# Reading a nanobody interface, one mutation at a time

A leucine near the start of the target's chain sits in the middle of this binding site. It projects from a helix, with an aspartate, an asparagine and a lysine close by and the edge of a strand on its other side. The target is a polymerase nucleotidyl transferase domain-containing protein from the Bacteroidota/Chlorobiota group, and the binder is a 116-residue nanobody.

Target sequence: MTDKLNILKDLKYHLQRHYNNTIKDIILFGSQASNTAKSDSDFDILIVLEKDYNRNDENIILDLCYDINLKYNIVINVHFISKTEINSLRGRQPLYTNALSNGIYA

Starting nanobody: QVQLQESGGGLVQPGGSLRLSCAASGDISRFSYAGWYRQSPGKQRELVATIFSDGSTLHVYSVKGRFTISRENAKNAWYLQMNSLKPEDTGVYYCHARSFRGVDSWGQGTQVTVSS

Predicted structure:
């Protein structure tokens, strides 16, 4: 069975090892975080980056997340926000506020 | 089967501190991870914090910066230091562990009440 805490830890290690910039937080949210997940529920992940980021940064992280998808036979839905965006209109949207306030921080 | 026993719960004023302890009846090196959950009346049990065999940890946002999980392998125990307690932290706290073989162990729970 899927072990969400070990998966979250492994994802954090994989990203830290292979991505060259500082990730501030890796946050599991949604049904997996709230114990409402069914056995095949997606893993909703918010990546909080210390610095502003571009499409290349997103693609690198998405590729690394795909390695974890294959390893555990899961689907990771990845979302990105920078530290500075948290206080912007983007960061105030329900997706980000729920993840930041109610998620499991790796 | 490993048995887990919590201690250290009680009544405390807002802003106060408590330290919870979980004692295991066996060698905790068998655990892939261990941690704490809590349950408020009428709510589902929720994760609070986890410590892995390599010492890395997870927390929920509501306790970040206020609670610290730690482990003492020699005593077969792990701890939750709870500082700056809020009424929202009120609930029954359960220690939990999962072995490398995927077997879960749970304590019976200890009540924490934060009230003025």
């Amino acid at each position: 069975m899927t072990d969400k805490l070990n998966i979250l830890k492994d994802l954090k290690y994989h990203l830290q090892r292979h991505y060259n910039n500082t990730i501030k937080d890796i946050i599991l949210f949604g049904s997996q975080a709230s114990n409402t997940a069914k056995s095949d529920s997606d893993f909703d992940i918010l990546i909080v980056l210390e610095k502003d980021y571009n499409r290349n940064d997103e693609n690198i992280i998405l590729d690394l997340c795909y390695d974890i998808n294959l390893k555990y036979n899961i689907v990771i839905n990845v979302h990105f926000i920078s530290k500075t965006e948290i206080n912007s209109l983007r960061g105030r949207q329900p997706l980000y506020t729920n993840a930041l306030s109610n998620g499991i921080y790796a | 089967q490993v048995q887990l026993q919590e201690s250290g719960g009680g009544l405390v004023q807002p802003g106060g501190s408590l330290r919870l302890s979980c004692a295991a009846s066996g060698d905790i090196s068998r655990f892939s991870y261990a941690g704490w959950y809590r349950q408020s009346p009428g709510k589902q049990r929720e994760l609070v914090a986890t410590i892995f065999s390599d010492g890395s940890t997870l927390h929920v946002y509501s306790v970040k910066g206020r609670f610290t999980i730690s482990r003492e392998n020699a005593k077969n125990a792990w701890y939750l230091q709870m500082n700056s307690l809020k009424p929202e932290d009120t609930g029954v706290y359960y220690c939990h562990a999962r072995s490398f073989r995927g077997v879960d162990s749970w304590g019976q729970g200890t009540q924490v009440t934060v009230s003025s």

All structures and outcomes here are computed, with each mutation's effect inferred from a predicted complex and never measured. Residues are numbered sequentially along each chain, not by an antibody scheme.

At the start, the nanobody's CDR1 and CDR2 loops cover the helix around target Leu5, while CDR3 reaches target Asp3. The backbones of binder His59 and Tyr61 hydrogen bond to target Tyr105 and Gly103. Each design below mutates the running best and is compared with it.

## 1. Can aspartate replace the ring at position 52?

The first mutation is Phe52 to Asp. This CDR2 phenylalanine lies against Leu5, Asn6 and Lys9 on the target helix.

Result: The design is predicted to bind far more weakly, and no reliable bound arrangement emerges. Aspartate could in principle pair with the lysine, but it probably costs more to remove a broad nonpolar surface and put a charge beside a leucine.

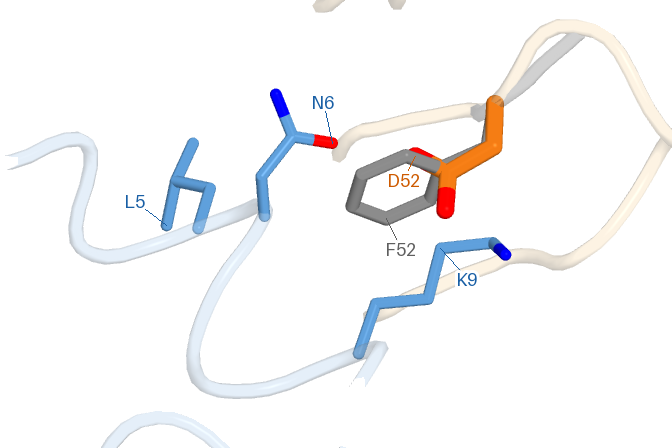
Phe52 to Asp, laid onto the earlier design's pose near target Leu5, Asn6 and Lys9, with the old side chain gray, the new one orange and target residues blue. Dashes in these pictures mark polar contacts in a single prediction; the discussion ignores those that don't recur across predictions.

## 2. What does the hydroxyl of Tyr33 contribute?

Tyr33 to Phe removes a single oxygen from CDR1. The tyrosine hydrogen bonds to target Asp3 and rests against Asp3, Leu5 and Asn6.

Result: This is expected to hurt badly, leaving the nanobody without a dependable placement. Since the ring is retained, the lost hydrogen bond to the aspartate is the likely cause.

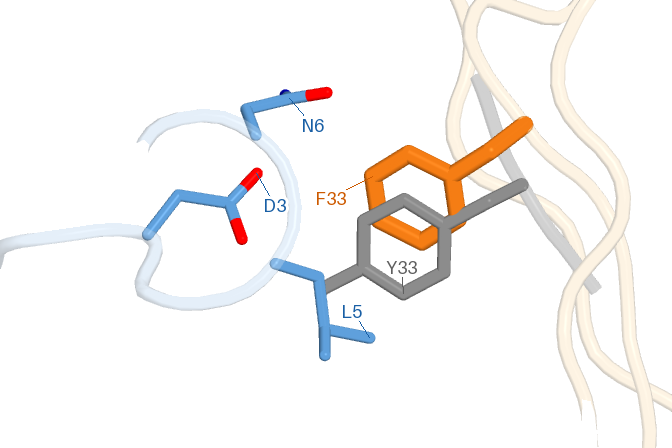
Tyr33 to Phe beside target Asp3, Leu5 and Asn6.

## 3. How do leucine and glutamate suit CDR2?

This design combines Phe52 to Leu with Ser56 to Glu. Phe52 covers target Leu5, Asn6 and Lys9, whereas Ser56 only grazes Lys9.

Result: The pair is predicted to weaken binding sharply, and the complex is too uncertain to read. Leucine may cover the helix less well than a ring, but this design cannot separate the two mutations.

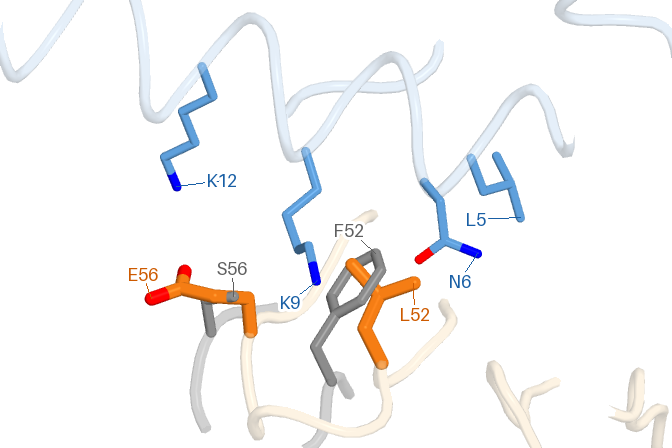
Phe52 to Leu and Ser56 to Glu, with target Leu5, Asn6, Lys9 and Lys12.

## 4. What happens when two side chains near the target's Leu5 are reshaped?

The mutations are Thr50 to Ala and Leu58 to Ile, both in CDR2. Thr50 brushes target Leu5, and Leu58 nestles among target Leu5, Leu8, Ile104 and Ala106.

Result: The design is predicted to bind more tightly and becomes the running best, with both mutations carried forward. Ala50 still just reaches Leu5, while Ile58 keeps Leu5 and Leu8 but lets go of Ile104 and Ala106. These contacts do not explain the gain, and neither mutation can be credited alone.

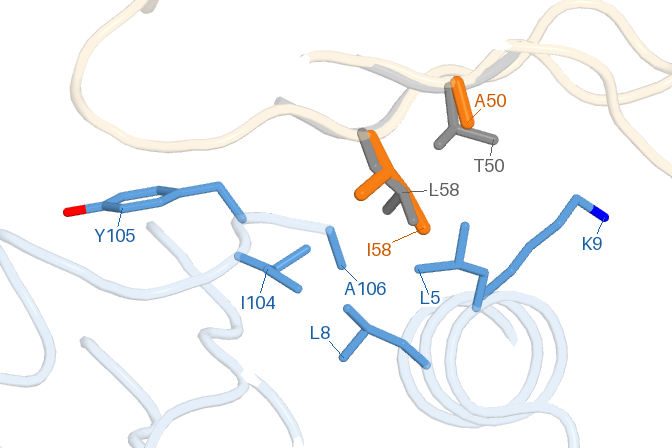
Leu58 to Ile and Thr50 to Ala near target Leu5, Leu8, Ile104 and Ala106.

## 5. Serine or asparagine at position 32?

Ser32 to Asn lengthens a CDR1 side chain that hydrogen bonds to target Asn6.

Result: The mutation is expected to help, and Asn32 joins the running best. The hydrogen bond remains, although binder Tyr33 no longer leans on Asn6. An amide reaches farther than serine's hydroxyl and may meet the target's amide at a better angle.

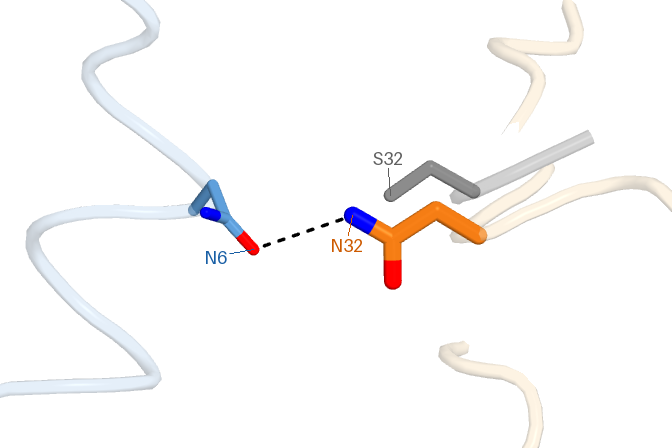
Ser32 to Asn next to target Asn6.

## 6. How does Phe33 fare beside Asn32?

Tyr33 to Phe returns on the updated nanobody, where the tyrosine hydrogen bonds to target Asp3 and contacts Asp3 and Leu5.

Result: Binding is predicted to weaken, though less drastically than in design 2. Phe33 touches Leu5 and Asn6 but loses Asp3, and binder Arg98 also stops nestling against that aspartate. The hydroxyl seems to help organize this polar corner.

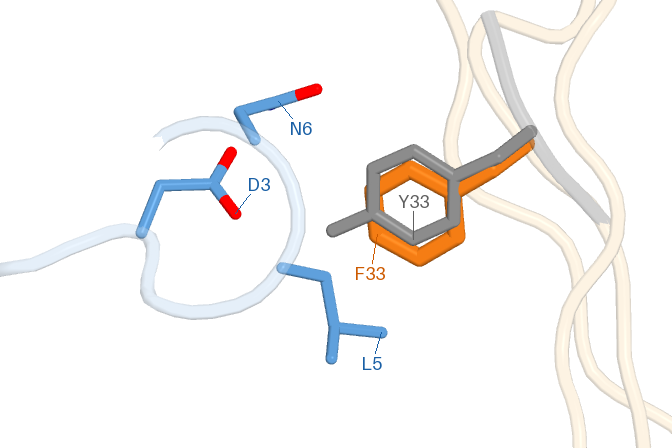
Tyr33 to Phe in the Asn32 background, with target Asp3, Leu5 and Asn6.

## 7. What do larger rings at 33 and 52 do?

This design makes Tyr33 to Trp and Phe52 to Tyr. The old rings both touch target Leu5, with Tyr33 also bonding to Asp3 and Phe52 reaching Asn6 and Lys9.

Result: A much weaker interaction is predicted, with no trustworthy docking. Tryptophan lacks the hydroxyl that meets Asp3, and both replacements add bulk around Leu5. Either or both could be responsible.

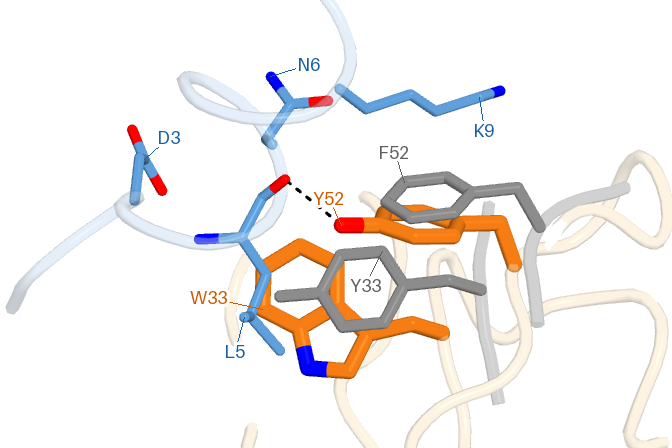
Tyr33 to Trp and Phe52 to Tyr, facing target Asp3, Leu5, Asn6 and Lys9.

## 8. Are arginine and lysine interchangeable in CDR3?

Arg98 to Lys keeps the positive charge. The arginine lies against target Asp3 and forms a salt bridge with it.

Result: The swap is expected to hurt. Lys98 still touches Asp3, but the salt bridge disappears. Arginine's longer reach and flat, forked tip probably engage the carboxylate in a way that lysine's single amine cannot here.

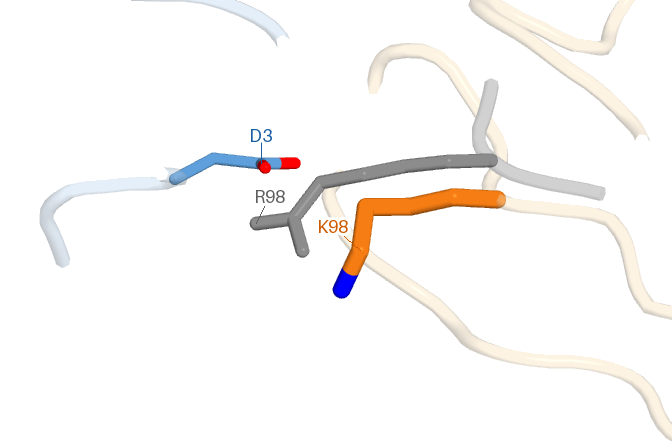
Arg98 to Lys opposite target Asp3.

## 9. What does a hydroxyl do at position 52?

Phe52 to Tyr is now made alone, on the ring that covers target Leu5, Asn6 and Lys9.

Result: The design is predicted to bind much more weakly. Tyr52 hydrogen bonds to the backbone of Leu5 and keeps touching Leu5 and Lys9, but no longer rests on Asn6. Elsewhere, binder Ile58 gains target Tyr105 and binder Tyr61 loses target Leu100. Accommodating the hydroxyl may shift the nanobody at a cost the new bond does not repay.

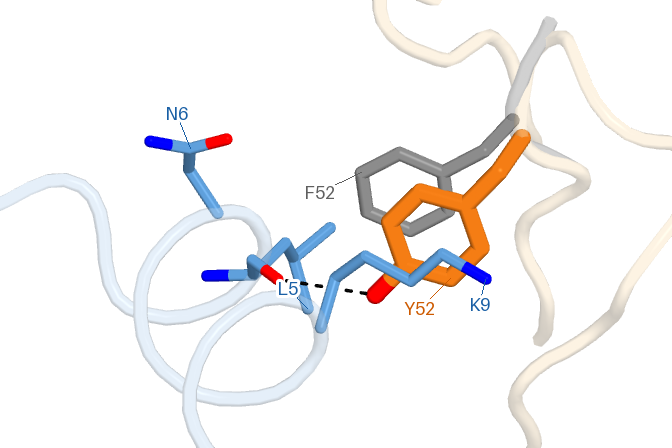
Phe52 to Tyr against target Leu5, Asn6 and Lys9.

## 10. How much does the side chain at 33 matter?

Tyr33 to Gly removes the whole side chain that bonds to target Asp3 and contacts Leu5.

Result: This is expected to hurt severely, and the nanobody finds no convincing position. Phenylalanine did less damage on the same background, which suggests that the ring contributes as well as the hydroxyl. Glycine may also loosen the loop.

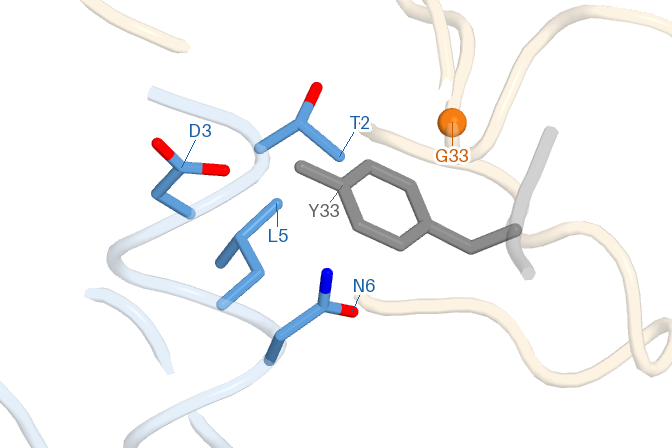
Tyr33 to Gly near target Thr2, Asp3, Leu5 and Asn6.

## 11. Is a nonpolar side chain enough at 52?

Phe52 to Leu, this time without a partner mutation, replaces the ring over target Leu5, Asn6 and Lys9.

Result: Predicted binding weakens greatly, and the bound geometry is again uncertain. Leucine alone could therefore account for design 3. The helix appears to need a broad, flat face that a smaller branched side chain does not supply.

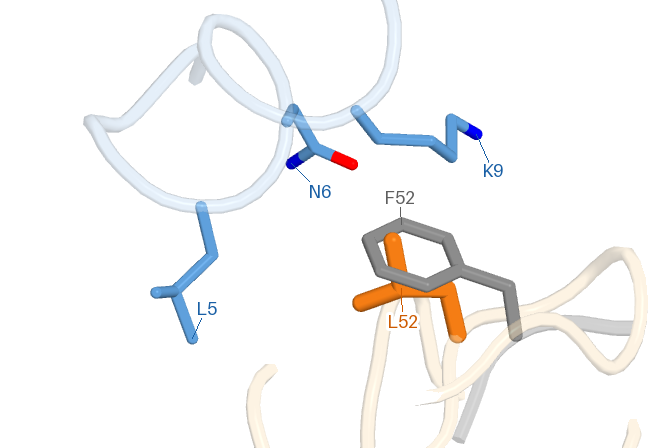
Phe52 to Leu beside target Leu5, Asn6 and Lys9.

## 12. What does a ring do at position 56?

Ser56 to Phe puts a large side chain where CDR2 makes only glancing contact with target Lys9.

Result: The mutation is predicted to strengthen binding, so Phe56 enters the running best. Its ring settles among target Lys9, Lys12, Tyr13 and Ala106. Lysines have long hydrocarbon stems beneath their charged tips, and together with the tyrosine and alanine these likely form a nonpolar patch that serine left uncovered.

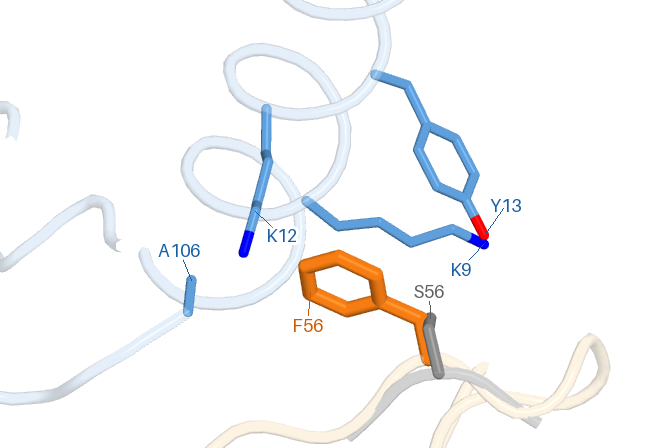
Ser56 to Phe among target Lys9, Lys12, Tyr13 and Ala106.

## 13. Ring or negative charge beside the target's lysines?

Phe56 to Asp offers a carboxylate in place of the ring touching target Lys9, Lys12, Tyr13 and Ala106.

Result: The design is predicted to bind more weakly. Asp56 forms salt bridges with both lysines but gives up Tyr13 and Ala106. Binder Asp54 also loses a hydrogen bond to Tyr13, and binder Ile58 loses contact with Ala106. Exposed salt bridges compete with water, and here they seem worth less than the ring's fit.

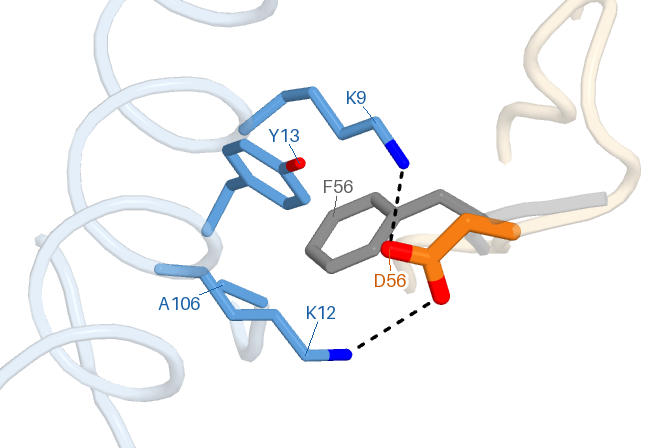
Phe56 to Asp with target Lys9, Lys12, Tyr13 and Ala106.

## 14. Can branched side chains stand in for the CDR2 phenylalanines?

The mutations are Phe52 to Leu and Phe56 to Ile. The first ring contacts target Leu5, Asn6 and Lys9, and the second contacts Lys9, Lys12, Tyr13 and Ala106.

Result: Together they are expected to hurt a great deal, and no credible complex forms. Leu52 was already very damaging alone, so this says little about Ile56.

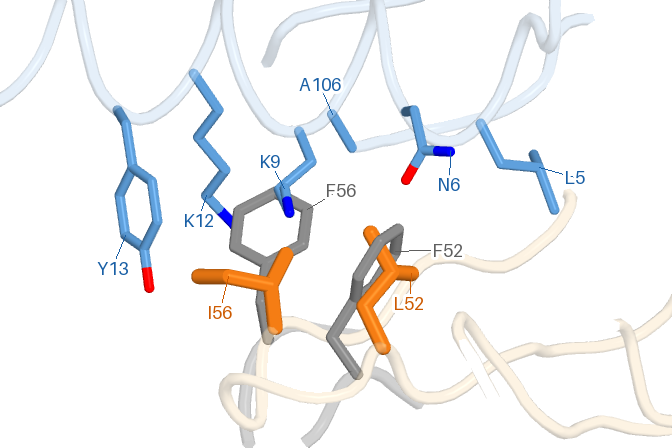
Phe52 to Leu and Phe56 to Ile, with target Leu5, Asn6, Lys9, Lys12, Tyr13 and Ala106.

## 15. How does tryptophan fit at 56?

Phe56 to Trp enlarges the ring that sits among target Lys9, Lys12, Tyr13 and Ala106.

Result: Binding is predicted to weaken substantially. Trp56 keeps the lysines and Tyr13, but neither it nor binder Ile58 touches Ala106. The larger ring may be too bulky to seat properly, although the contact changes are modest for so large an effect.

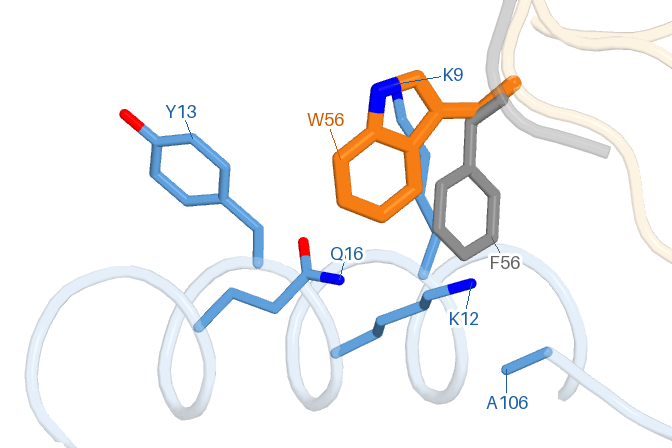
Phe56 to Trp near target Lys9, Lys12, Tyr13, Gln16 and Ala106.

## 16. Histidine or tyrosine along the target's strand?

His59 to Tyr alters a CDR2 residue that touches target Tyr105 and shares a backbone hydrogen bond with it.

Result: Predicted binding is essentially unchanged, and His59 stays. Tyr59 keeps the backbone bond but loses the other contact. Binder Lys64 now touches Tyr105 and is no longer near the like charge of target Lys24. The position probably works mainly through its backbone, which both residues supply.

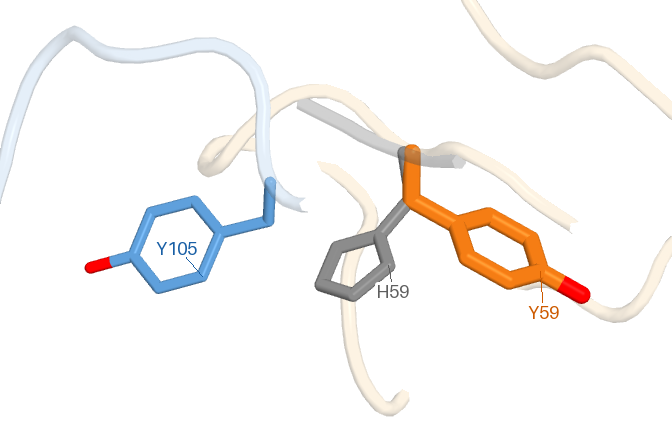
His59 to Tyr alongside target Tyr105.

## 17. What about serine at 56 with arginine in CDR3?

This design pairs Phe56 to Ser with Val103 to Arg. Phe56 contacts target Lys9, Lys12, Tyr13 and Ala106, while the binder's Val103 has no steady target contact.

Result: The combination is expected to hurt. Ser56 only skims Lys9, and Arg103 finds no lasting partner. Binder Asp54 and Ile58 lose target Tyr13 and Ala106, respectively. Removing the ring is the likelier cause, given design 12, but the arginine is not tested alone.

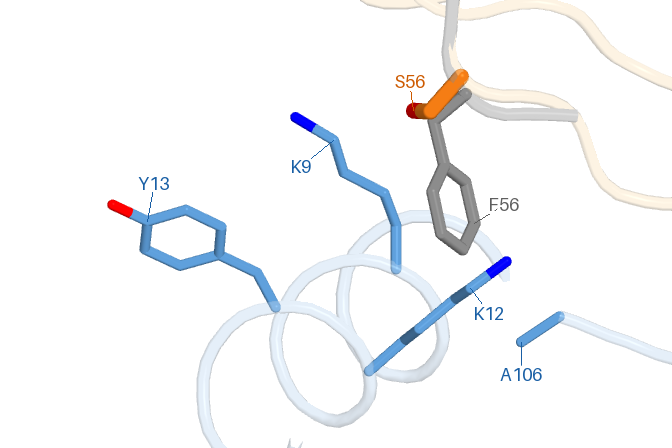
Phe56 to Ser with target Lys9, Lys12, Tyr13 and Ala106.

## 18. Polar or nonpolar at position 54?

Asp54 to Leu replaces a CDR2 carboxylate that forms a salt bridge with target Lys9 and a hydrogen bond with target Tyr13.

Result: The design is predicted to bind far more weakly, with no well-defined placement on the target. Leucine can make neither interaction, which probably explains the loss, though it could also disturb the loop's turn.

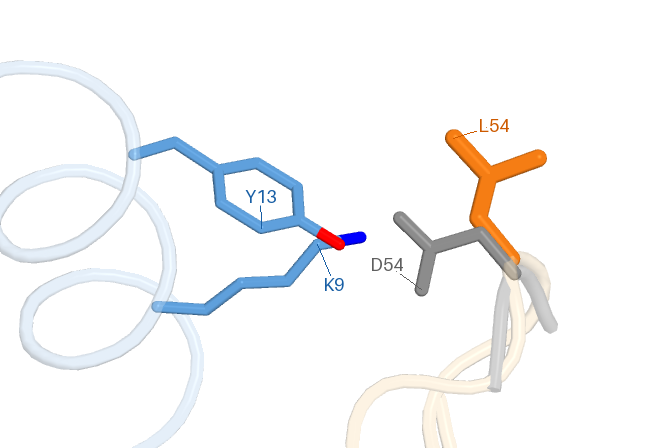
Asp54 to Leu, laid onto the earlier design's pose near target Lys9 and Tyr13.

## 19. How does Tyr52 fare with Phe56 nearby?

Phe52 to Tyr is repeated on the current running best, where the phenylalanine still covers target Leu5, Asn6 and Lys9.

Result: It is predicted to weaken binding, though less than in design 9. Tyr52 hydrogen bonds to the backbone of Leu5 and Asn6 and to the Asn6 side chain, but again stops resting on Asn6. Binder Lys64 gains contact with target Tyr105. The added bonds apparently do not make up for the plain ring's fit.

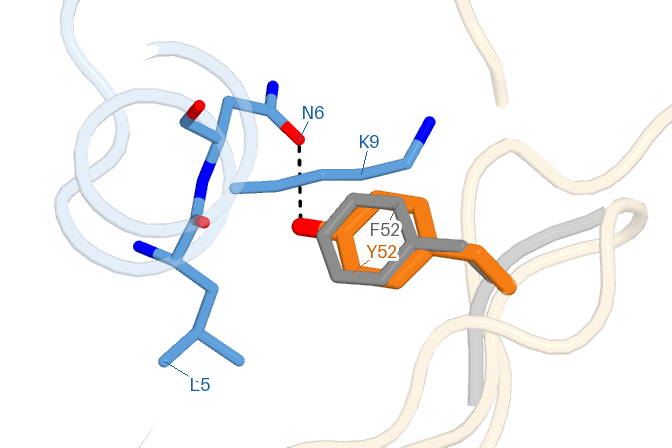
Phe52 to Tyr in the Phe56 background, with target Leu5, Asn6 and Lys9.

## What this target wants

The best nanobody overall is design 12, which carries Ser32 to Asn, Thr50 to Ala, Ser56 to Phe and Leu58 to Ile. It is predicted to bind far more tightly than the starting design, with a confidently modelled interface.

Final nanobody: QVQLQESGGGLVQPGGSLRLSCAASGDISRFNYAGWYRQSPGKQRELVAAIFSDGFTIHVYSVKGRFTISRENAKNAWYLQMNSLKPEDTGVYYCHARSFRGVDSWGQGTQVTVSS

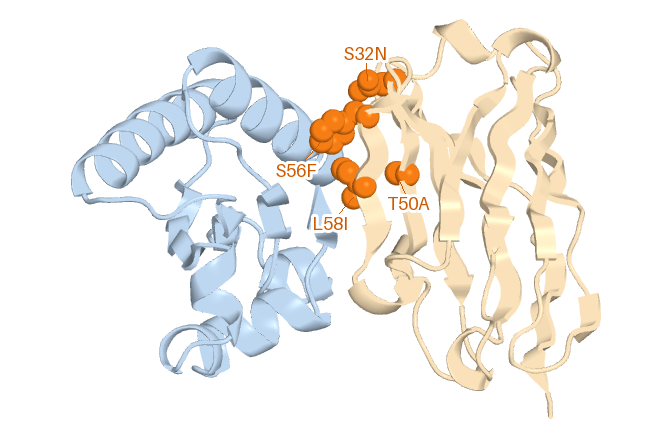
The whole final complex, with the target pale blue, the binder pale orange and the side chains that differ from the start as orange spheres.

The predictions favor two phenylalanines along the target helix: binder Phe52 over Leu5, Asn6 and Lys9, and binder Phe56 among Lys9, Lys12, Tyr13 and Ala106. Around them, they favor well-matched polar partners, with Tyr33 and Arg98 for target Asp3, Asn32 for target Asn6, and Asp54 for target Lys9 and Tyr13.

Ala50 and Ile58 are favored as a pair near target Leu5, and position 59 accepts histidine or tyrosine with its backbone bond intact. In the framework, binder Leu47 contacts target Leu5 and Ile104, and binder Tyr61 contacts target Leu100, Ser101, Gly103 and Tyr105, but neither was varied.

The predictions argue against aspartate, leucine or tyrosine at 52, and against shrinking, charging or enlarging the ring at 56. They also discourage removing the hydroxyl at 33, the carboxylate at 54 or the arginine at 98. On this helix they favor a well-fitted ring over extra hydrogen bonds or salt bridges that displace it.